Mutating a nanobody against a DUF3343 protein

The starting design is a 125-residue nanobody (VHH), modelled against a DUF3343 domain-containing protein from Candidatus Avoscillospira.

Target sequence, possibly a single domain of the protein: MYDYYFTFRSMTQAQRAVGVLQQAAIYAVLERTPRAISPQGCGYAVKVLRGDVYRAANALRSALVFYEKCYQFSPGGRAKEVFP

Starting design: QVQLQESGGGTVQPGGSLKLSCSAAPEPYYTIKAMGWFRQAPGQEREFVAGINWNSGSTYYADSVKGRFTISRDNAMNAVYLQMNSVKAEDTAVYYCAALARFVLGGRSRLSVYWGQGTQVTVSS

The two are predicted to dock like this:
């Protein structure tokens, strides 16, 4: 089972994303971007469950809230960019 | 309320080009944060086509249009454009302009998506 992260340049954009997802009844957690995908150690991410990733991406696009990238995390902590 | 005016729809041959325009009337207390284009073909759900963040200018595209369509903006005109190149039959749809805007008045703030009335694009021989 993998966790998925939508990344954002600012906390404001990430907070908008959480609001959109919660209104769509999608579980979402705001976090600092994991080091595996932000080597500079900055930025914000919104974590969703594997079963929600496509529904979440569609909800965000429909609300004109644009994430920078989406990453899949494997159990070993490796990150892979995905395109939902 | 943000009022959006679309134009530029019409009939175009496969492989041809068409440019859609959308302008937002100036409204007090509203700040545009993003604009975009959606489309809806008969019997299908409305789908995202392209979007642009207003301040950064960053652009976003559905996979189905990437490389063929280009979104651009004119901040002075409060306008967004969709250049449609190499059009295909599956691009036939009503195209809707949308804007994400923040309203701020009297200490209250609201962020909402506003929609245009739509403009028909038909790709036909």
């Amino acid at each position: 089972m993998y966790d998925y992260y939508f990344t954002f340049r600012s906390m404001t954009q990430a907070q908008r994303a959480v609001g959109v997802l919660q209104q769509a009844a999608i579980y979402a957690v705001l976090e600092r971007t994991p080091r595996a995908i932000s080597p500079q150690g900055c930025g914000y991410a919104v974590k969703v469950l594997r079963g929600d990733v496509y529904r979440a991406a569609n909800a965000l696009r429909s609300a004109l809230v644009f994430y920078e990238k989406c990453y899949q995390f494997s159990p070993g902590g490796r990150a892979k960019e995905v395109f939902p | 309320q943000v009022q959006l005016q679309e134009s530029g729809g019409g009939t175009v041959q496969p492989g041809g080009s068409l440019k859609l325009s959308c302008s937002a009337a100036p409204e007090p207390y509203y700040t545009i944060k993003a604009m975009g284009w959606f489309r809806q073909a008969p019997g299908q759900e409305r789908e995202f086509v392209a979007g642009i963040n207003w301040n950064s200018g960053s652009t976003y595209y559905a996979d189905s249009v990437k490389g063929r369509f280009t979104i651009s903006r004119d901040n002075a005109m409060n306008a967004v454009y969709l250049q449609m190149n190499s059009v295909k039959a599956e691009d036939t749809a009503v195209y809707y302009c949308a804007a994400l805007a923040r309203f701020v008045l009297g200490g209250r703030s609201r962020l909402s998506v506003y929609w245009g009335q739509g403009t028909q694009v038909t790709v036909s021989s």

Every structure and outcome here is a computed prediction, not a laboratory measurement. Numbering runs sequentially along each chain, without an antibody scheme, and residues are the binder's unless marked as the target's.

The nanobody uses both framework and loops. In the framework, Phe38 rests on target Ser62 and Leu64, and Phe48 on target Arg61 and Phe66. Tyr60 in CDR2 also meets target Phe66. From CDR3, Leu100, Leu111 and Val113 lie against target Leu64, Arg16 and Ala63, respectively. Lys33 in CDR1 and Arg102 in CDR3 sit near the likewise positive target Arg16. This is the first working design, the one each mutant is built on and compared with until another replaces it.

The first mutant combines N53W and L111D. Asn53 in CDR2 grazes target Gln13 and Phe66, while Leu111 leans on target Arg16. With these mutations, the nanobody is predicted to bind far less strongly. No reliable pose emerges, so contacts cannot explain the loss, and the mutant is set aside.

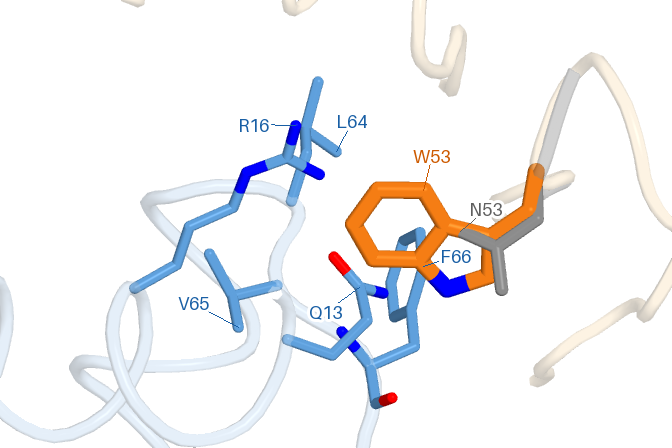
N53W overlaid on the earlier pose near target Gln13 and Phe66, with the old side chain gray, the new one orange and target residues blue. Each close-up shows one of several predicted models, with close polar atoms joined by dashes; the description keeps to bonds found in a majority of the models.

Next, L111D is paired with S58D in CDR2, where Ser58 has no lasting contact with the target. This mutant's computed binding is far weaker than the working design's, and its placement is uncertain. Both mutants so far share L111D, but neither tests it alone.

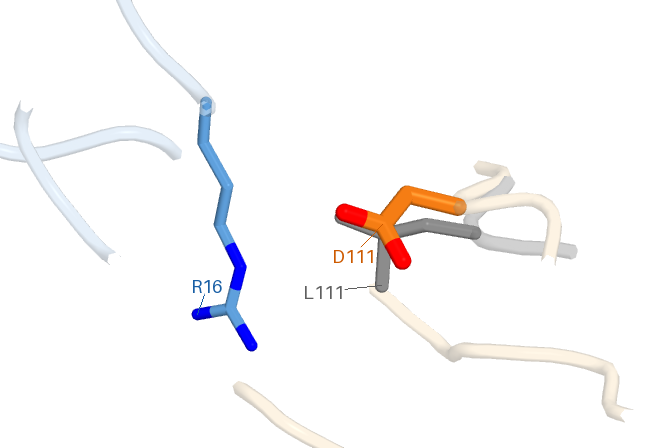
L111D overlaid on the earlier pose beside target Arg16.

M35S, G36N and L100K surround target Leu64, which Met35 and Gly36 in CDR1 brush and Leu100 presses against. After these mutations, predicted affinity is far lower. There is no dependable pose, but polar and charged groups plausibly make poor neighbours for a leucine.

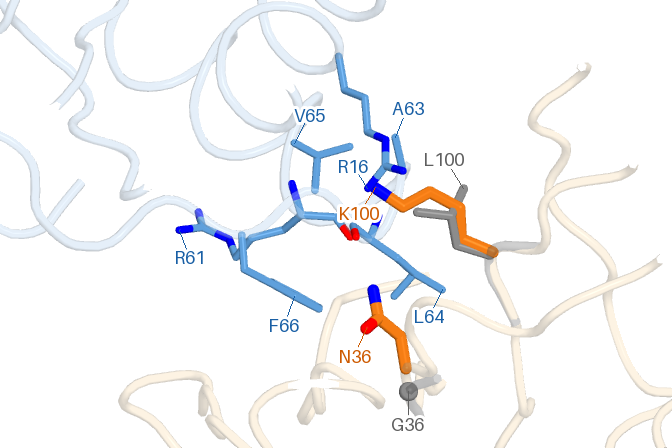
L100K and G36N overlaid on the earlier pose around target Leu64.

K33W, G36N and A99L replace the lysine near target Arg16 and two small residues that skim target Leu64, Gly36 and CDR3's Ala99. In predicted binding, the set falls far short of the working design. Its pose is unresolved, though crowding at the two small positions is one possible cause.

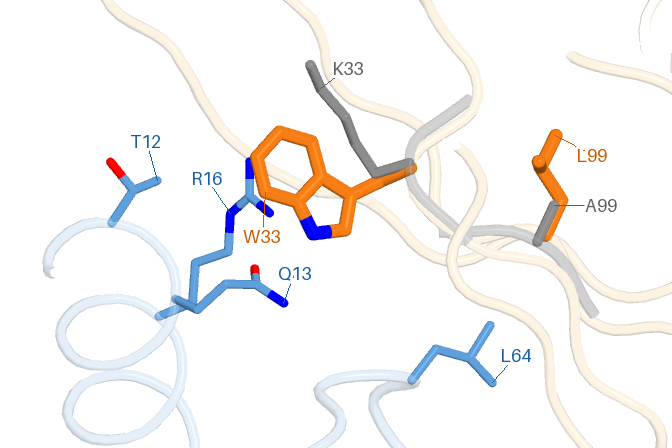
K33W and A99L overlaid on the earlier pose near target Arg16 and Leu64.

N53D, Y60R and A98Y come next. Asn53 lightly touches target Gln13 and Phe66, Tyr60 rests on that same phenylalanine, and Ala98 in CDR3 just reaches target Leu64. So mutated, the nanobody is expected to bind far less strongly. It finds no clear pose, perhaps because an aromatic contact is lost or the new tyrosine lacks room.

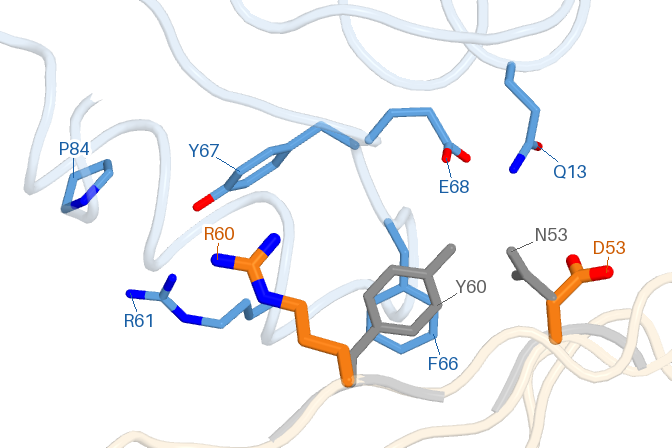
Y60R and N53D overlaid on the earlier pose near target Gln13, Phe66 and Glu68.

R102S, L111D and S112H all fall in CDR3. Arg102 and Leu111 are close to target Arg16, while Ser112 has no steady partner. This mutant's predicted binding is far stronger, and it becomes the working design. Asp111 lies against target Arg16 and forms a salt bridge with it, Ser102 only grazes it, and His112 makes no stable contact. Trading repulsion for attraction is the likely reason, though no mutation is isolated. The earlier L111D mutants both retained Arg102, so the aspartate may help only once that charge is gone.

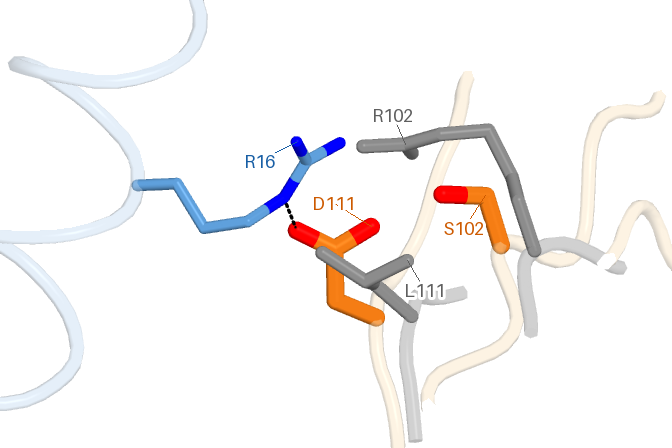
L111D and R102S beside target Arg16.

I52F, Y60S and S102T alter CDR2's light Ile52 and firmer Tyr60 contacts with target Phe66, plus the serine near target Arg16. Afterwards, modelled affinity is lower. Thr102 hydrogen-bonds to target Arg16, and Ser60 still meets target Phe66, which Phe52 only brushes. Phe38 loses a contact it has with target Arg61 in the working design. The new bond may not repay that loss and the removal of the tyrosine ring.

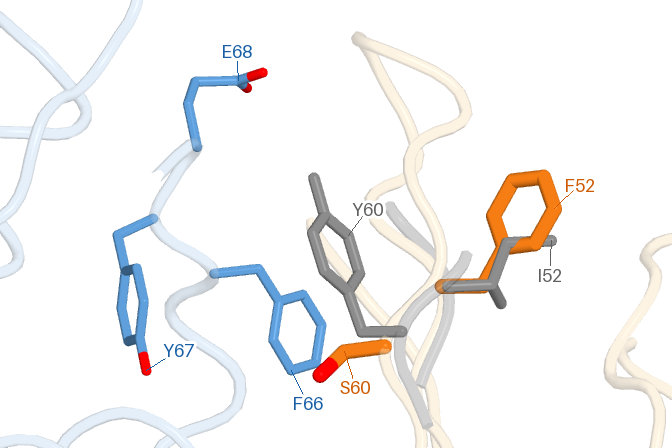
Y60S and I52F near target Phe66, Tyr67 and Glu68.

M35I, Y60M and D111Q change a glancing contact with target Leu64, the ring on target Phe66 and the salt bridge to target Arg16. The set underperforms the working design in predicted binding. Ile35 remains peripheral, Met60 touches target Arg61 and Phe66, and Gln111 hydrogen-bonds to target Arg16. Asn53 and Leu100 gain packing, but Phe38 loses target Arg61 and Phe48 loses target Phe66. Giving up the charge pair and framework contacts probably outweighs the gains.

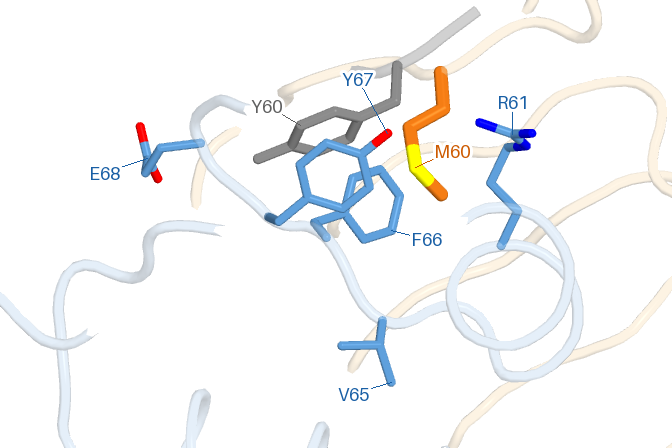
Y60M near target Arg61 and Phe66.

In G51F, A99I and L100Y, three residues grow. Gly51 in CDR2 skims target Phe66, while Ala99 grazes target Leu64 and Leu100 sits against it. With these changes, the nanobody is predicted to bind far less strongly. No trustworthy pose results, and the added bulk may simply not fit.

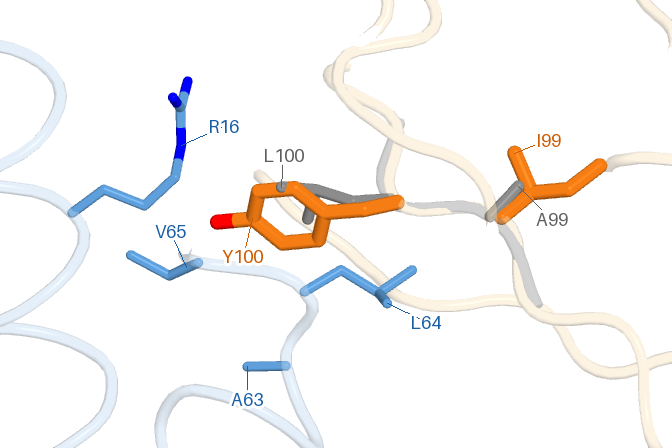
L100Y and A99I overlaid on the earlier pose near target Leu64.

G36W and I52V affect residues in faint contact with target Leu64 and Phe66, respectively. This mutant's computed binding is far weaker than the working design's, with no settled pose. A tryptophan in a glycine's space seems the likelier cause, though the two mutations are not separated.

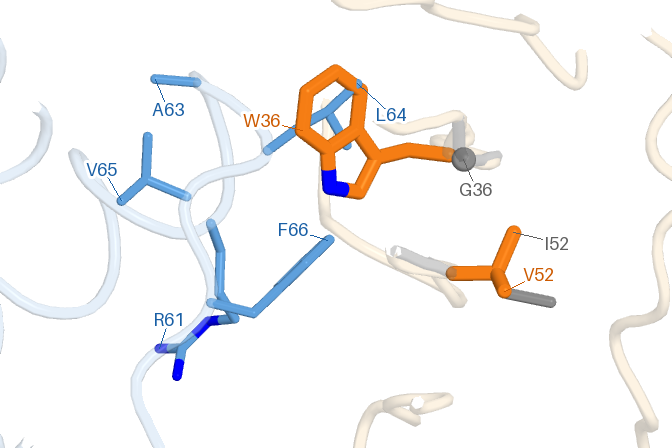
G36W and I52V overlaid on the earlier pose near target Leu64 and Phe66.

K33I and N53W follow. Lys33 now hardly reaches target Arg16, and Asn53 still just brushes target Gln13 and Phe66. After the pair, predicted affinity is higher, and both join the working design. Ile33 rests against target Arg16. Trp53 covers target Gln13, Val65 and Phe66 and hydrogen-bonds to that phenylalanine's backbone. Ala34 gains contact with target Phe66 and Tyr60 with target Glu68, while Phe38 loses target Arg61. The broad indole and the removal of another positive charge may both help. N53W also appeared in the first mutant, so its value seems to depend on context.

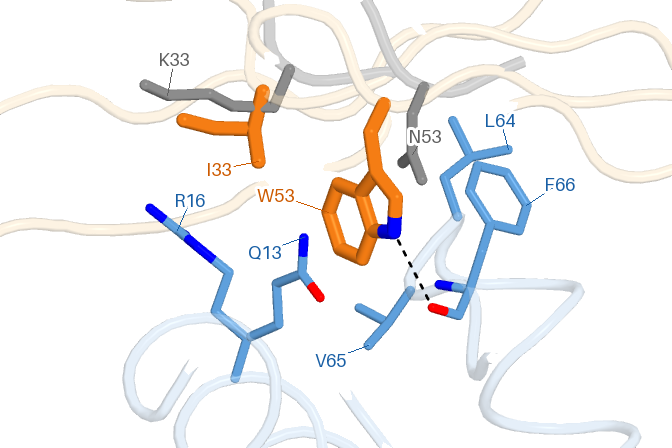
N53W and K33I near target Gln13, Arg16, Val65 and Phe66.

A99V and D111S replace the alanine at the edge of target Leu64 and the aspartate paired with target Arg16. In predicted binding the set roughly matches the working design, which stays unchanged. Val99 makes only slight contact, and Ser111 hydrogen-bonds to target Arg16, suggesting that a small polar group can stand in for the salt bridge.

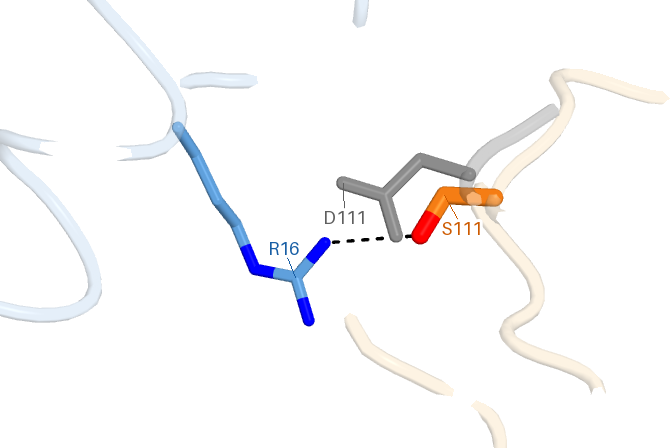
D111S beside target Arg16.

G36D and Y60W change the glycine near target Leu64 and the tyrosine that lies on target Phe66 and Glu68, hydrogen-bonding to the latter. So altered, the nanobody is expected to bind far less strongly. No pose is convincing, but every replacement of Gly36 has accompanied a large loss, which suggests little room there.

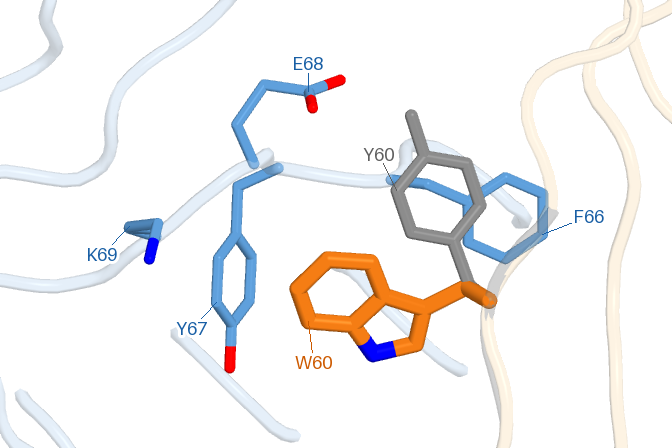
Y60W overlaid on the earlier pose near target Phe66 and Glu68.

Y29G in CDR1 and S58D in CDR2 involve residues without consistent target contacts. This mutant's predicted binding is stronger, and both mutations are carried forward. Asp58 forms a salt bridge with target Arg9, although it also approaches the negative target Glu68. Gly29 has no steady contact, and Ala34 loses its packing on target Phe66. The new charge pair is the likeliest benefit, but an effect of Gly29 on loop shape cannot be excluded.

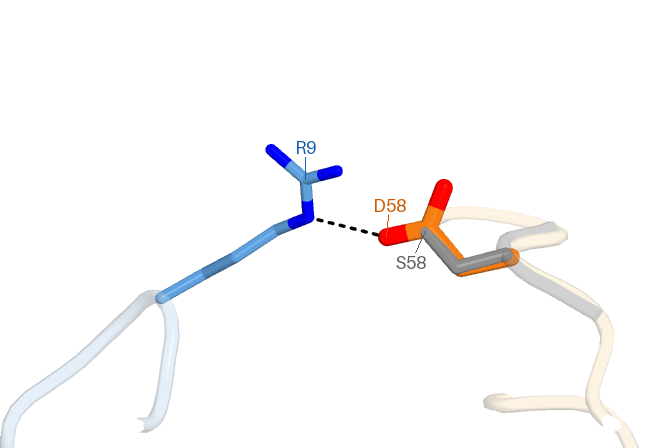
S58D beside target Arg9.

I33R, Y60P and D111E replace two partners of target Arg16 and the tyrosine spanning target Phe66 and Glu68. After these mutations, computed affinity is far lower, and the pose is uncertain. Arg33 may restore repulsion, while proline removes the ring and could distort the backbone.

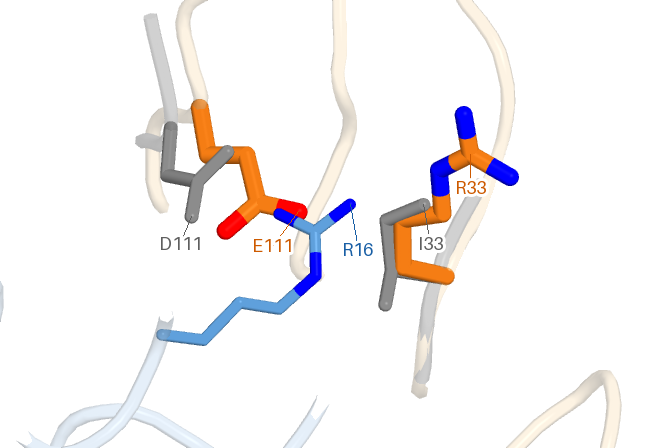
D111E and I33R overlaid on the earlier pose beside target Arg16.

I33K, W53E and D111F change those same two partners of target Arg16, along with the tryptophan over target Gln13, Val65 and Phe66. The set falls far below the working design in predicted binding. No reliable pose shows why, but it brings back a positive charge while removing both the indole and a salt bridge, any of which could matter.

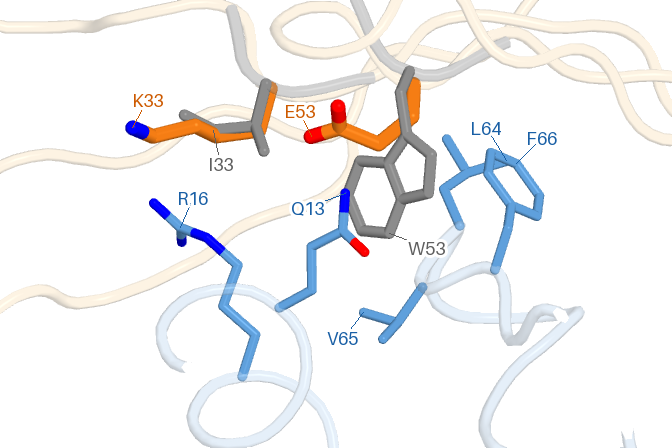
W53E and I33K overlaid on the earlier pose near target Gln13, Arg16 and Phe66.

The best design overall carries Y29G, K33I, N53W, S58D, R102S, L111D and S112H. Its interface is modelled with confidence, and it is predicted to bind far more strongly than the start.

Final design: QVQLQESGGGTVQPGGSLKLSCSAAPEPGYTIIAMGWFRQAPGQEREFVAGIWWNSGDTYYADSVKGRFTISRDNAMNAVYLQMNSVKAEDTAVYYCAALASFVLGGRSRDHVYWGQGTQVTVSS

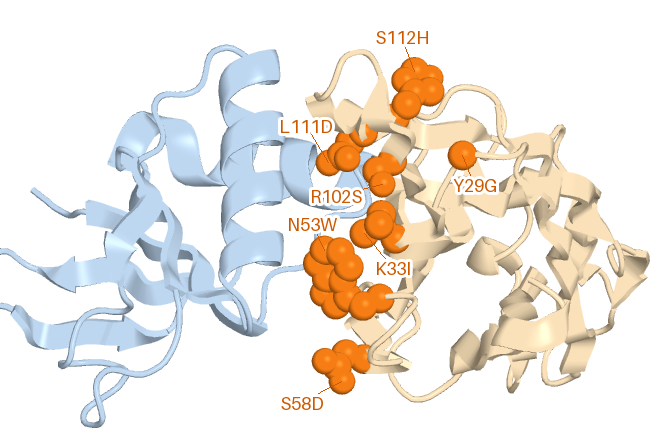
The final complex, with the target pale blue, the binder pale orange and side chains that differ from the start as orange spheres.

The predictions favor a binder that covers the target's Arg61 to Phe66 stretch with hydrophobic side chains: aromatic Phe38, Phe48, Trp53 and Tyr60, with aliphatic Leu100 and Val113. Trp53 and Tyr60 add hydrogen bonds to the target's Phe66 backbone and Glu68, respectively. Around target Arg16, they favor uncharged residues at 33 and 102 and aspartate at 111, where serine also seems tolerated. Asp58 supplies a partner for target Arg9.

They disfavor positive charge near target Arg16, replacing Tyr60 or Leu100, and adding bulk at Gly36, Gly51, Ala98 or, beyond valine, Ala99. Because every mutant changes several residues, these preferences remain inferences from combinations.